The binder covers a surface of a META domain-containing protein from Alphaproteobacteria where strands, short helices and loops meet, presenting a mixture of aromatic, aliphatic and polar side chains. The starting design is a 67-residue minibinder that touches it with two helices and a C-terminal loop.

Target sequence: MSRPLCLTALLLALPLPAPAQDFTTAAEVKPILTATKDQWVAIREYDGKDLIYFTNLLAWRCGLTQVAWGINGGAAETAMPMEPCHEGEAQPNALKMEEMLPYAEAPLGSIASLTVAVTFDDGSVETASYERKAVLMP

Starting binder sequence: DEDEEEFLEFLKDMLYQNLQSVLKYKGKDDVKVTIELVDDGFEYTYSDDDPDVKKLIEHLLNVFPDD

Predicted complex (target, then binder):
Amino acid sequence: MSRPLCLTALLLALPLPAPAQDFTTAAEVKPILTATKDQWVAIREYDGKDLIYFTNLLAWRCGLTQVAWGINGGAAETAMPMEPCHEGEAQPNALKMEEMLPYAEAPLGSIASLTVAVTFDDGSVETASYERKAVLMP
Amino acid sequence: DEDEEEFLEFLKDMLYQNLQSVLKYKGKDDVKVTIELVDDGFEYTYSDDDPDVKKLIEHLLNVFPDD
Repeated sequence: MSRPLCLTALLLALPLPAPAQDFTTAAEVKPILTATKDQWVAIREYDGKDLIYFTNLLAWRCGLTQVAWGINGGAAETAMPMEPCHEGEAQPNALKMEEMLPYAEAPLGSIASLTVAVTFDDGSVETASYERKAVLMP
Repeated sequence: DEDEEEFLEFLKDMLYQNLQSVLKYKGKDDVKVTIELVDDGFEYTYSDDDPDVKKLIEHLLNVFPDD
């Protein structure tokens, strides 16, 4: 029994300044997202459209592999494009929104219900479903 | 730019609601947080000494970096 695997555990704190928090793994983000499903999405009526905001999921996207959605009883089969995780930066989950905005569009009033499926980096999936009025914001 | 300001105000409201839900999950719904839209970015305050709660608050508040 000579595996020295434990060598790394004793060196955690010495040579570097305190690391920025990362939230880049399924283990870190899944308990939070499972407990806050009522905040995963918001619907905004704007400019003659229904906008579905995924901002509160994308804030944790470095621990996710996919966000998908469906409306009105449809399965969550439409992928929400995600701004790439900014690996190696101090705030890897930051949303710069330079080319990708945190919402999808649908015709105004067309969303009566919404189903969302989140796939985490460990391959597990969590789902939630919402009636329009539960997630509609002014 | 009026459309941009409305967009950022909406994001601020979503951020605030999300943060309150996360704080409730951590048993910290007595923590006071303010978020203000300033010059195309957000300015915020909060008070809590728990390092794990502080990390969560700062994670969410830094989702939208200052410009």

The binder's first helix runs from target Tyr46, across Tyr53, Thr55 and Met97, to Ile32 and Ala35. Its second helix lies against target Phe23 and Trp60, and its loop follows target Gln91 to Met97. The structures are predictions, and every change in binding is a computational model's judgment of them, with nothing measured. Substitutions always refer to the binder, and each design is built on and compared with the running best, initially the starting sequence.

With Asp3Glu + Leu15Phe, predicted affinity decreases. Binder Asp3 donates its carboxylate to a hydrogen bond with target Tyr46, whereas the longer glutamate only brushes that ring. Phe15, like the leucine before it, hardly reaches target Asn56. The pair seems to give up a polar anchor without burying anything new.

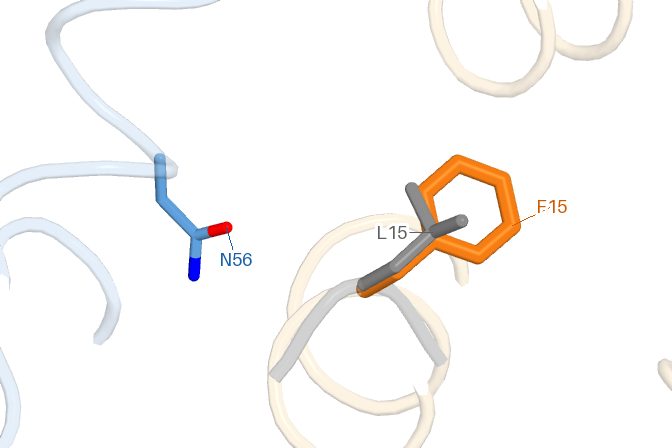
Leu15Phe beside target Asn56, with the old side chain gray, the new one orange and target residues blue. In every panel, a dashed line is a polar contact in that particular model; the description keeps to bonds found in a majority of the models.

His59Asn + Leu60Trp + Asn62His is expected to be a much weaker binder. Asn59 hydrogen-bonds to target Asn93 but loses the histidine's contact with target Trp60 and its bond to the target Ala59 backbone. The larger residues at 60 and 62 add contacts, yet binder Met14 loses its backbone bond to target Asn56. Extra bulk here may unsettle the first helix.

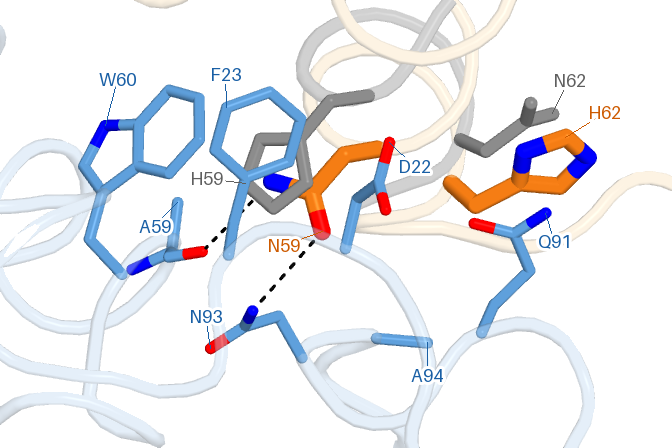
His59Asn and Asn62His near target Phe23, Ala59, Trp60, Gln91 and Asn93.

Phe10Met + Gln17Ile + Lys55Tyr + Glu58Tyr is far inferior by the score, and the binder cannot be placed reliably. Of the residues replaced, only Phe10 has substantial contacts, with target Arg44, Tyr53 and Met137. Losing that ring is a plausible cause, though the other substitutions cannot be excluded.

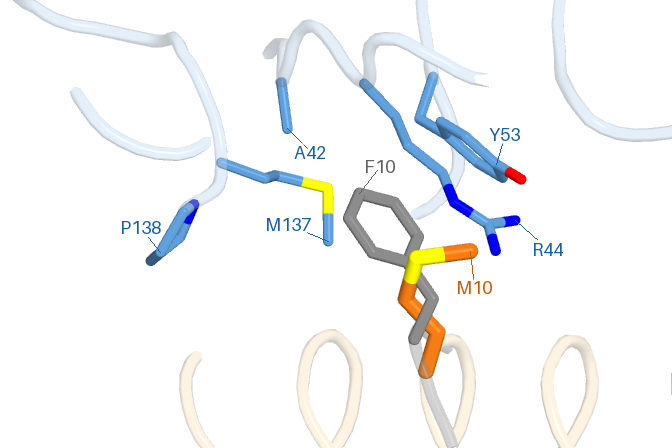
Phe10Met with target Ala42, Arg44, Tyr53 and Met137.

For Phe10Ile + Asn18Leu + His59Gln, predicted affinity is lower. Ile10 keeps the phenylalanine's partners, Gln59 keeps most of the histidine's, and Leu18 reaches target Thr36 and Trp60 as well as Asn56. However, binder Met14 loses target Ala42 and its backbone bond to Asn56, and binder Tyr25 leaves target Ile32, suggesting a less well seated helix.

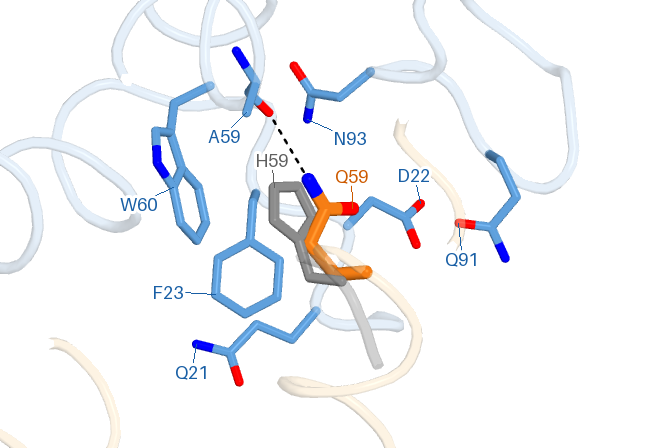
His59Gln near target Phe23, Ala59, Trp60 and Asn93.

The modelled interface deteriorates with Ser21His + His59Val. His21 lies against target Ala35 and Thr36 but gives up the serine's hydrogen bond to target Asp38. Val59 retains only target Phe23 and has no side-chain group for hydrogen bonding. The binder also shifts, taking its Phe10 away from target Arg44 and Tyr53.

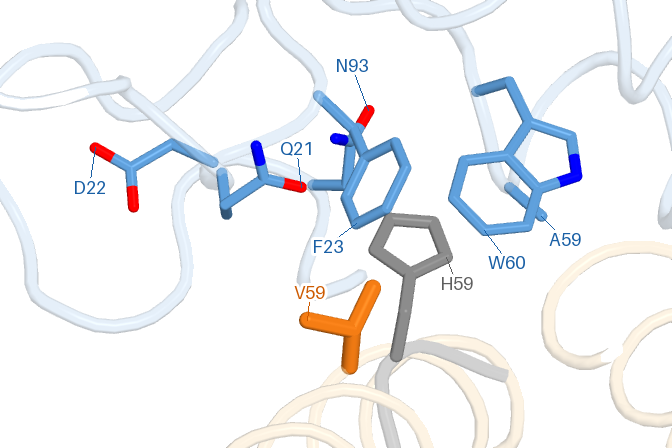
His59Val near target Phe23, Ala59, Trp60 and Asn93.

Phe10His + Leu15Phe + Tyr25Phe + Asn62Gln sharply decreases predicted affinity and leaves no dependable binding position. Histidine puts a more polar ring where Phe10 meets target Tyr53 and Met137, and Phe25 removes a hydroxyl near target Pro31, Ile32 and Ala35. Without a credible structure, the loss cannot be traced to one substitution.

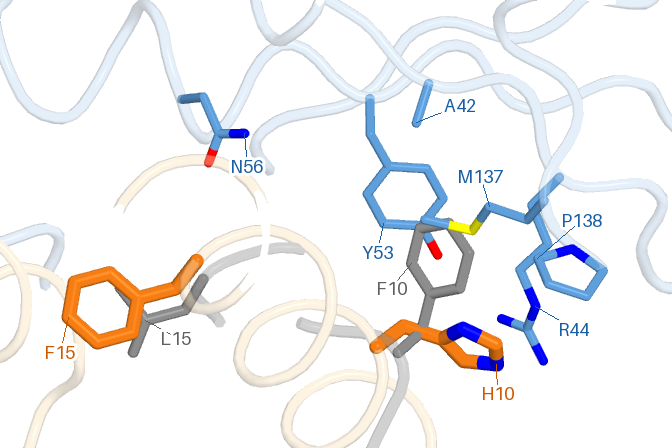
Phe10His and Leu15Phe with target Arg44, Tyr53, Asn56 and Met137.

Glu6Gln + Asp13Pro + Phe64Met is inferior by the score. Neutral Gln6 loses the glutamate's hydrogen bond to target Tyr46. Phe64 fits among target Thr55, Leu95 and Met97, while methionine merely grazes Leu95. Position 13 has little contact to lose, but proline lacks an amide hydrogen and may distort the helix.

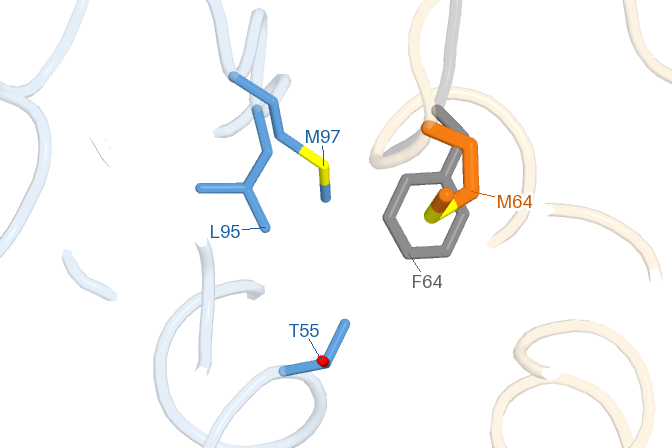
Phe64Met with target Thr55, Leu95 and Met97.

With Glu6Leu + Lys55Phe + Glu58Asp, predicted affinity is much lower. Leu6 cannot hydrogen-bond to target Tyr46, and Asp58 only skims target Gln91. Phe55 finds target Gln21, Phe23 and Gln91, much more than the lysine does, but the binder moves and its Phe7, Phe10 and Leu11 lose target Met97, Arg44 and Tyr53, respectively. A peripheral gain apparently comes at the centre's expense.

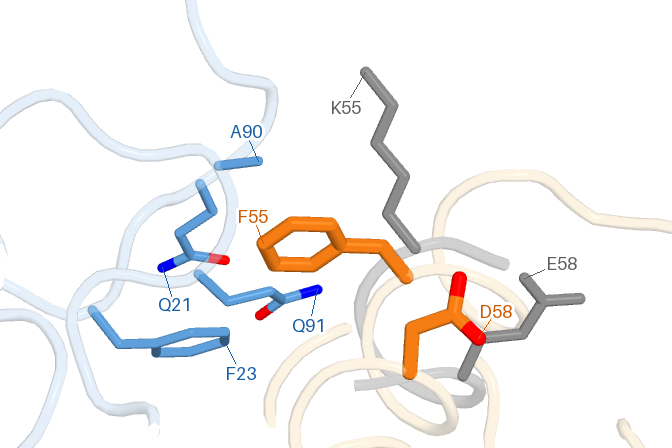
Lys55Phe and Glu58Asp near target Gln21, Phe23 and Gln91, with the old binder superimposed on the new pose.

Glu6Leu + Phe7Met + Leu11Asn + Gln17Met is expected to be a weaker binder. Leu6 touches target Tyr46 without bonding to it, Met7 keeps only target Tyr103, and Met17 remains marginal. Leu11 nestles among target Tyr53, Thr55 and Met97, whereas asparagine scarcely reaches Met97. A polar amide probably suits this largely hydrophobic patch poorly.

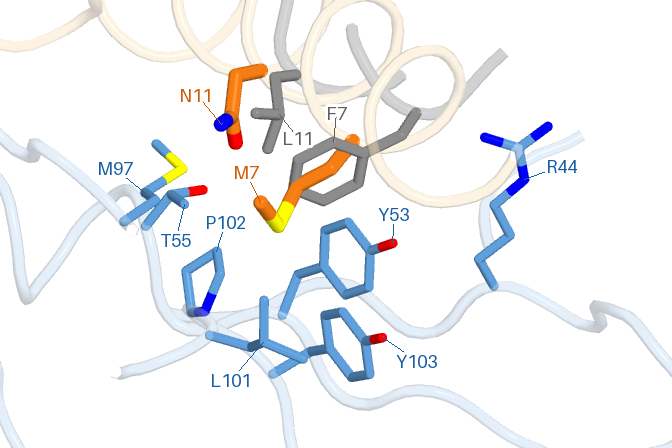
Phe7Met and Leu11Asn with target Tyr53, Thr55, Met97 and Tyr103.

Predicted affinity increases with Ser21Thr + His59Ser, which becomes the running best. The binder settles differently: Thr21 meets target Ile32 in place of Thr36, Asp38 and Gln39, and Ser59 trades the histidine's partners for target Gln91. Binder Phe7 gains target Arg44 and Met137, while Phe10 leaves Arg44 and Tyr53 for Ala42. The small serine may permit a better overall fit, but the contacts alone do not explain the gain.

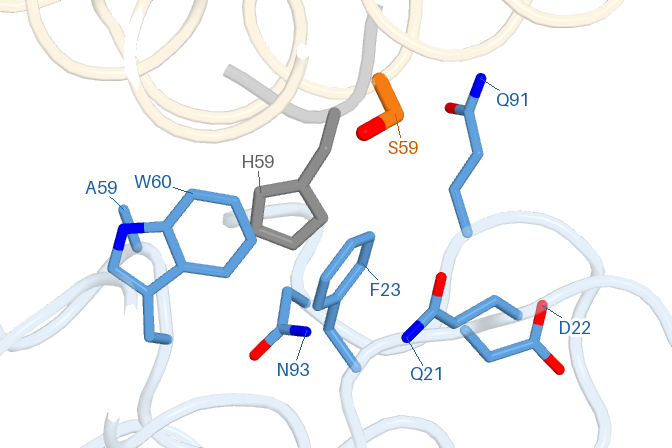
His59Ser near target Phe23, Trp60, Gln91 and Asn93.

Phe10Thr + Asn18Gln makes the modelled interface deteriorate markedly. Phe10 now spans target Ala42, Met137 and Pro138, and the small threonine holds only Met137. Gln18 exchanges the asparagine's hydrogen bonds to target Asn56 and Trp60 for one to the Asn56 backbone, and touches target Thr36. The binder shifts again, and lost hydrophobic cover at position 10 is a likely cost.

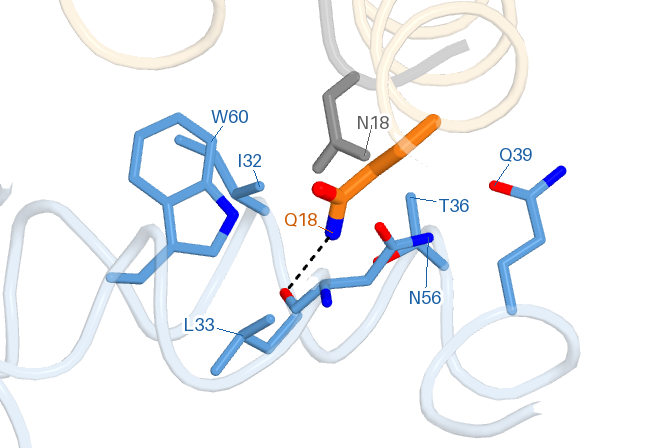
Asn18Gln among target Thr36, Gln39, Asn56 and Trp60.

Met14Leu + Asn18Gln + Val22Leu + Glu58Asp is superior by the score and is carried forward. Leu14 sits against target Ala42 and Tyr53, with a backbone bond to Asn56, where the methionine lies against Gln39 and Asn56. Gln18 hydrogen-bonds to target Thr36, Trp60 and the Asn56 backbone. Leu22 keeps target Ile32 and exchanges Phe23 and Trp60 for Thr36, while position 58 stays peripheral.

In this shifted arrangement, binder Asp3 regains target Tyr46 and Glu6 forms a salt bridge with target Arg44. Gln18 also appears in the preceding design, so its value may depend on its neighbours, including an intact Phe10.

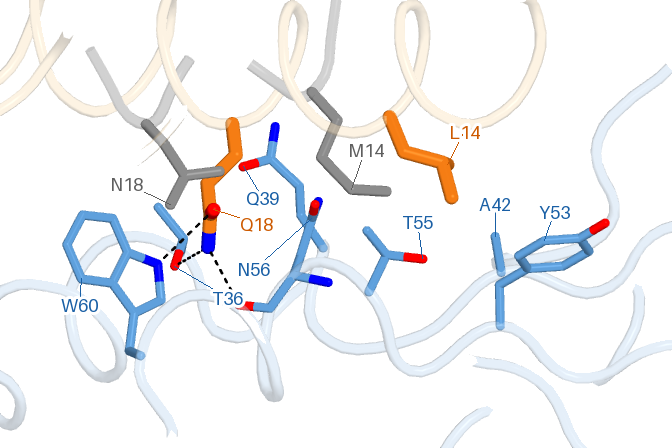
Asn18Gln and Met14Leu with target Thr36, Ala42, Tyr53, Asn56 and Trp60.

Leu56Phe + Ser59Asp lowers predicted affinity considerably. In the running best, both original residues touch target Trp60, and Ser59 also touches target Phe23. Phe56 finds no stable partner and Asp59 only grazes Phe23, perhaps because a carboxylate is unwelcome beside these rings. Binder Phe64 also loses its backbone bond to target Leu95.

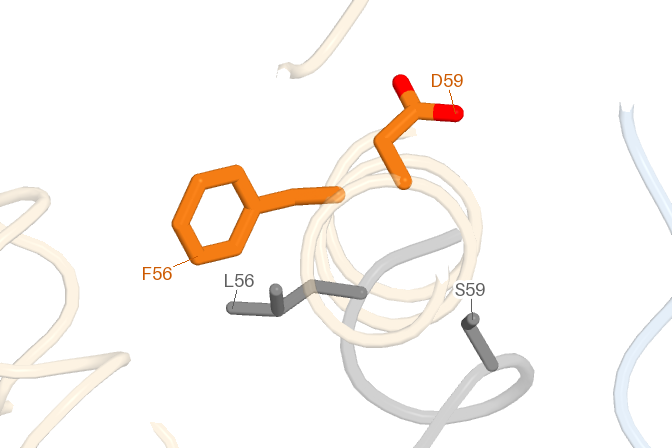
Ser59Asp and Leu56Phe, with the old binder superimposed on the new pose and no target residue near enough to draw.

Lys55Trp + Leu56Met + Ser59Met is expected to be a far weaker binder, and no trustworthy complex emerges. The original residues meet target Gln21, Phe23 and Trp60. Tryptophan at 55 and methionine at 59 add considerable volume, so crowding is a reasonable guess, although there are no contacts to check it against.

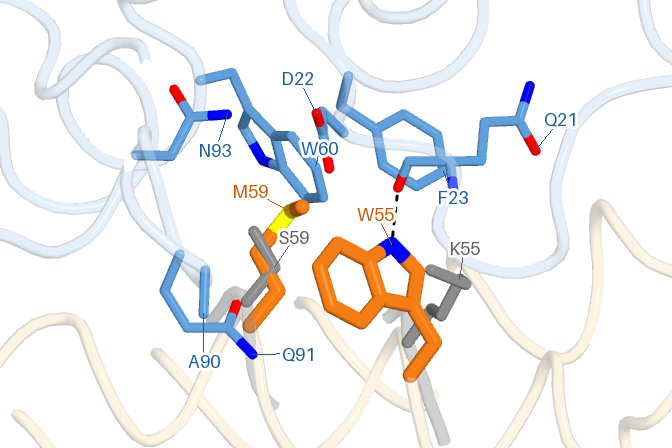
Ser59Met and Lys55Trp near target Gln21, Phe23 and Trp60.

With Lys55Tyr + Leu56Phe + Asp58Thr + Ser59Tyr, predicted affinity decreases steeply. Tyr55 bonds to the target Gln21 backbone, and Tyr59 keeps target Phe23 and Trp60 while bonding to Asn93 and the Ala59 backbone. Phe56 leaves target Trp60 for Ile32, and Thr58 makes no lasting contact. The binder shifts, and its Phe7, Leu14 and Leu15 each lose a partner. Large rings on the second helix seem to pull the first out of place.

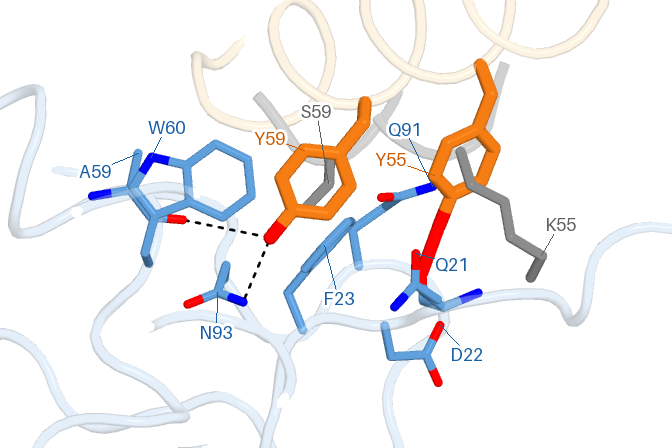
Ser59Tyr and Lys55Tyr with target Gln21, Phe23, Ala59, Trp60 and Asn93.

The modelled interface improves with Phe7Met + Leu11Ile + Asn62Ala, the new running best. Met7 keeps target Tyr53, Leu101 and Tyr103 but releases Met97 and Pro102. Ile11 covers both of those, along with target Tyr53 and Thr55, so the two side chains appear to share the patch well. Ala62 preserves the asparagine's contacts, including a backbone bond to target Leu95 that needs no side-chain amide. No substitution can be credited alone.

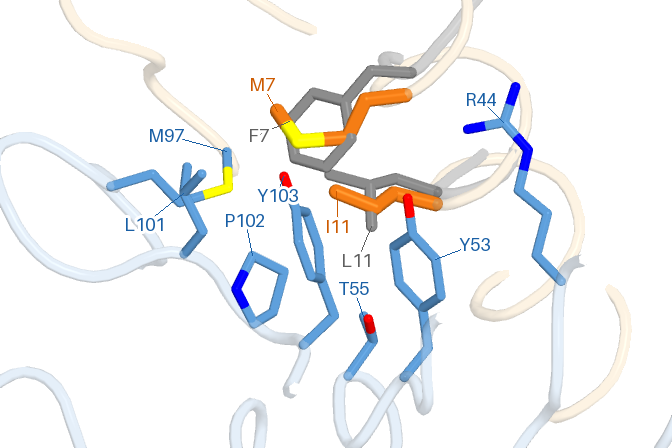
Phe7Met and Leu11Ile with target Tyr53, Thr55, Met97, Leu101, Pro102 and Tyr103.

Ile11Val + Leu22Val leaves predicted affinity essentially unchanged and is not carried forward. Val11 loses target Met97 and Pro102, but binder Met7 takes them up. Val22 keeps target Ile32 and loses Thr36, while binder Gln18 lies closer against target Trp60. Flexible neighbours seem to compensate for the shorter side chains.

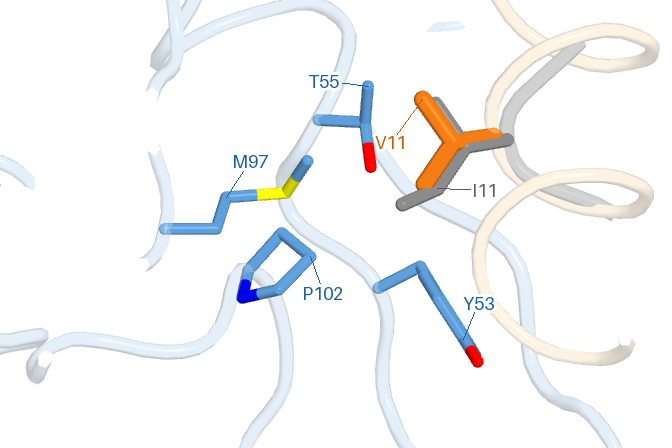
Ile11Val with target Tyr53, Thr55, Met97 and Pro102.

The best design overall carries Phe7Met + Leu11Ile + Met14Leu + Asn18Gln + Ser21Thr + Val22Leu + Glu58Asp + His59Ser + Asn62Ala. Its predicted affinity is far higher than the starting design's, and its interface is modelled with confidence.

Final binder sequence: DEDEEEMLEFIKDLLYQQLQTLLKYKGKDDVKVTIELVDDGFEYTYSDDDPDVKKLIDSLLAVFPDD

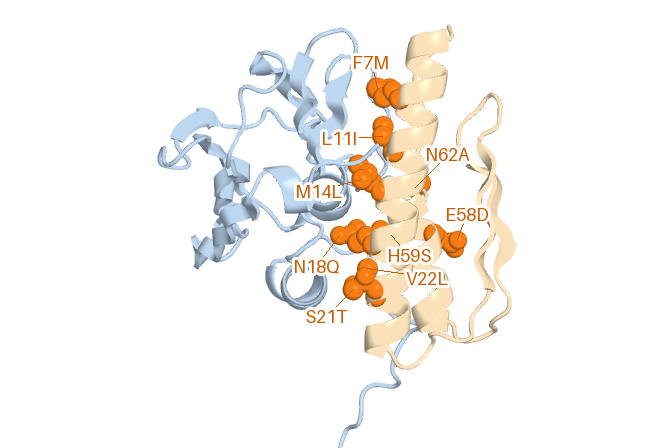
The final complex, with the target pale blue, the binder pale orange and side chains that differ from the start as orange spheres.

Against this target, the predictions favor a first helix with hydrophobic residues at 7, 10, 11 and 14, gathered around target Tyr53. Methionine at 7 works with isoleucine or valine at 11, and leucine suits 14. Every design that replaces Phe10 fares worse, though always with other substitutions present. At one end of this core, the model prefers acidic Asp3 and Glu6 facing target Tyr46 and Arg44. At the other, it favors Gln18 bonding to target Thr36, Asn56 and Trp60, Thr21 beside Gln39, and a branched aliphatic residue at 22 against Ile32.

On the second helix, the predictions favor leucines at 56 and 60 against target Trp60 and a small serine at 59. The loop holds on largely through backbone bonds to target Leu95 and Lys96, with alanine sufficient at 62 and phenylalanine retained at 64. The predictions argue against a polar residue at 11, loss of the charge at 6, proline within the first helix, and bulky aromatics at 55, 56 or 59, where new local contacts tend to accompany losses along the first helix.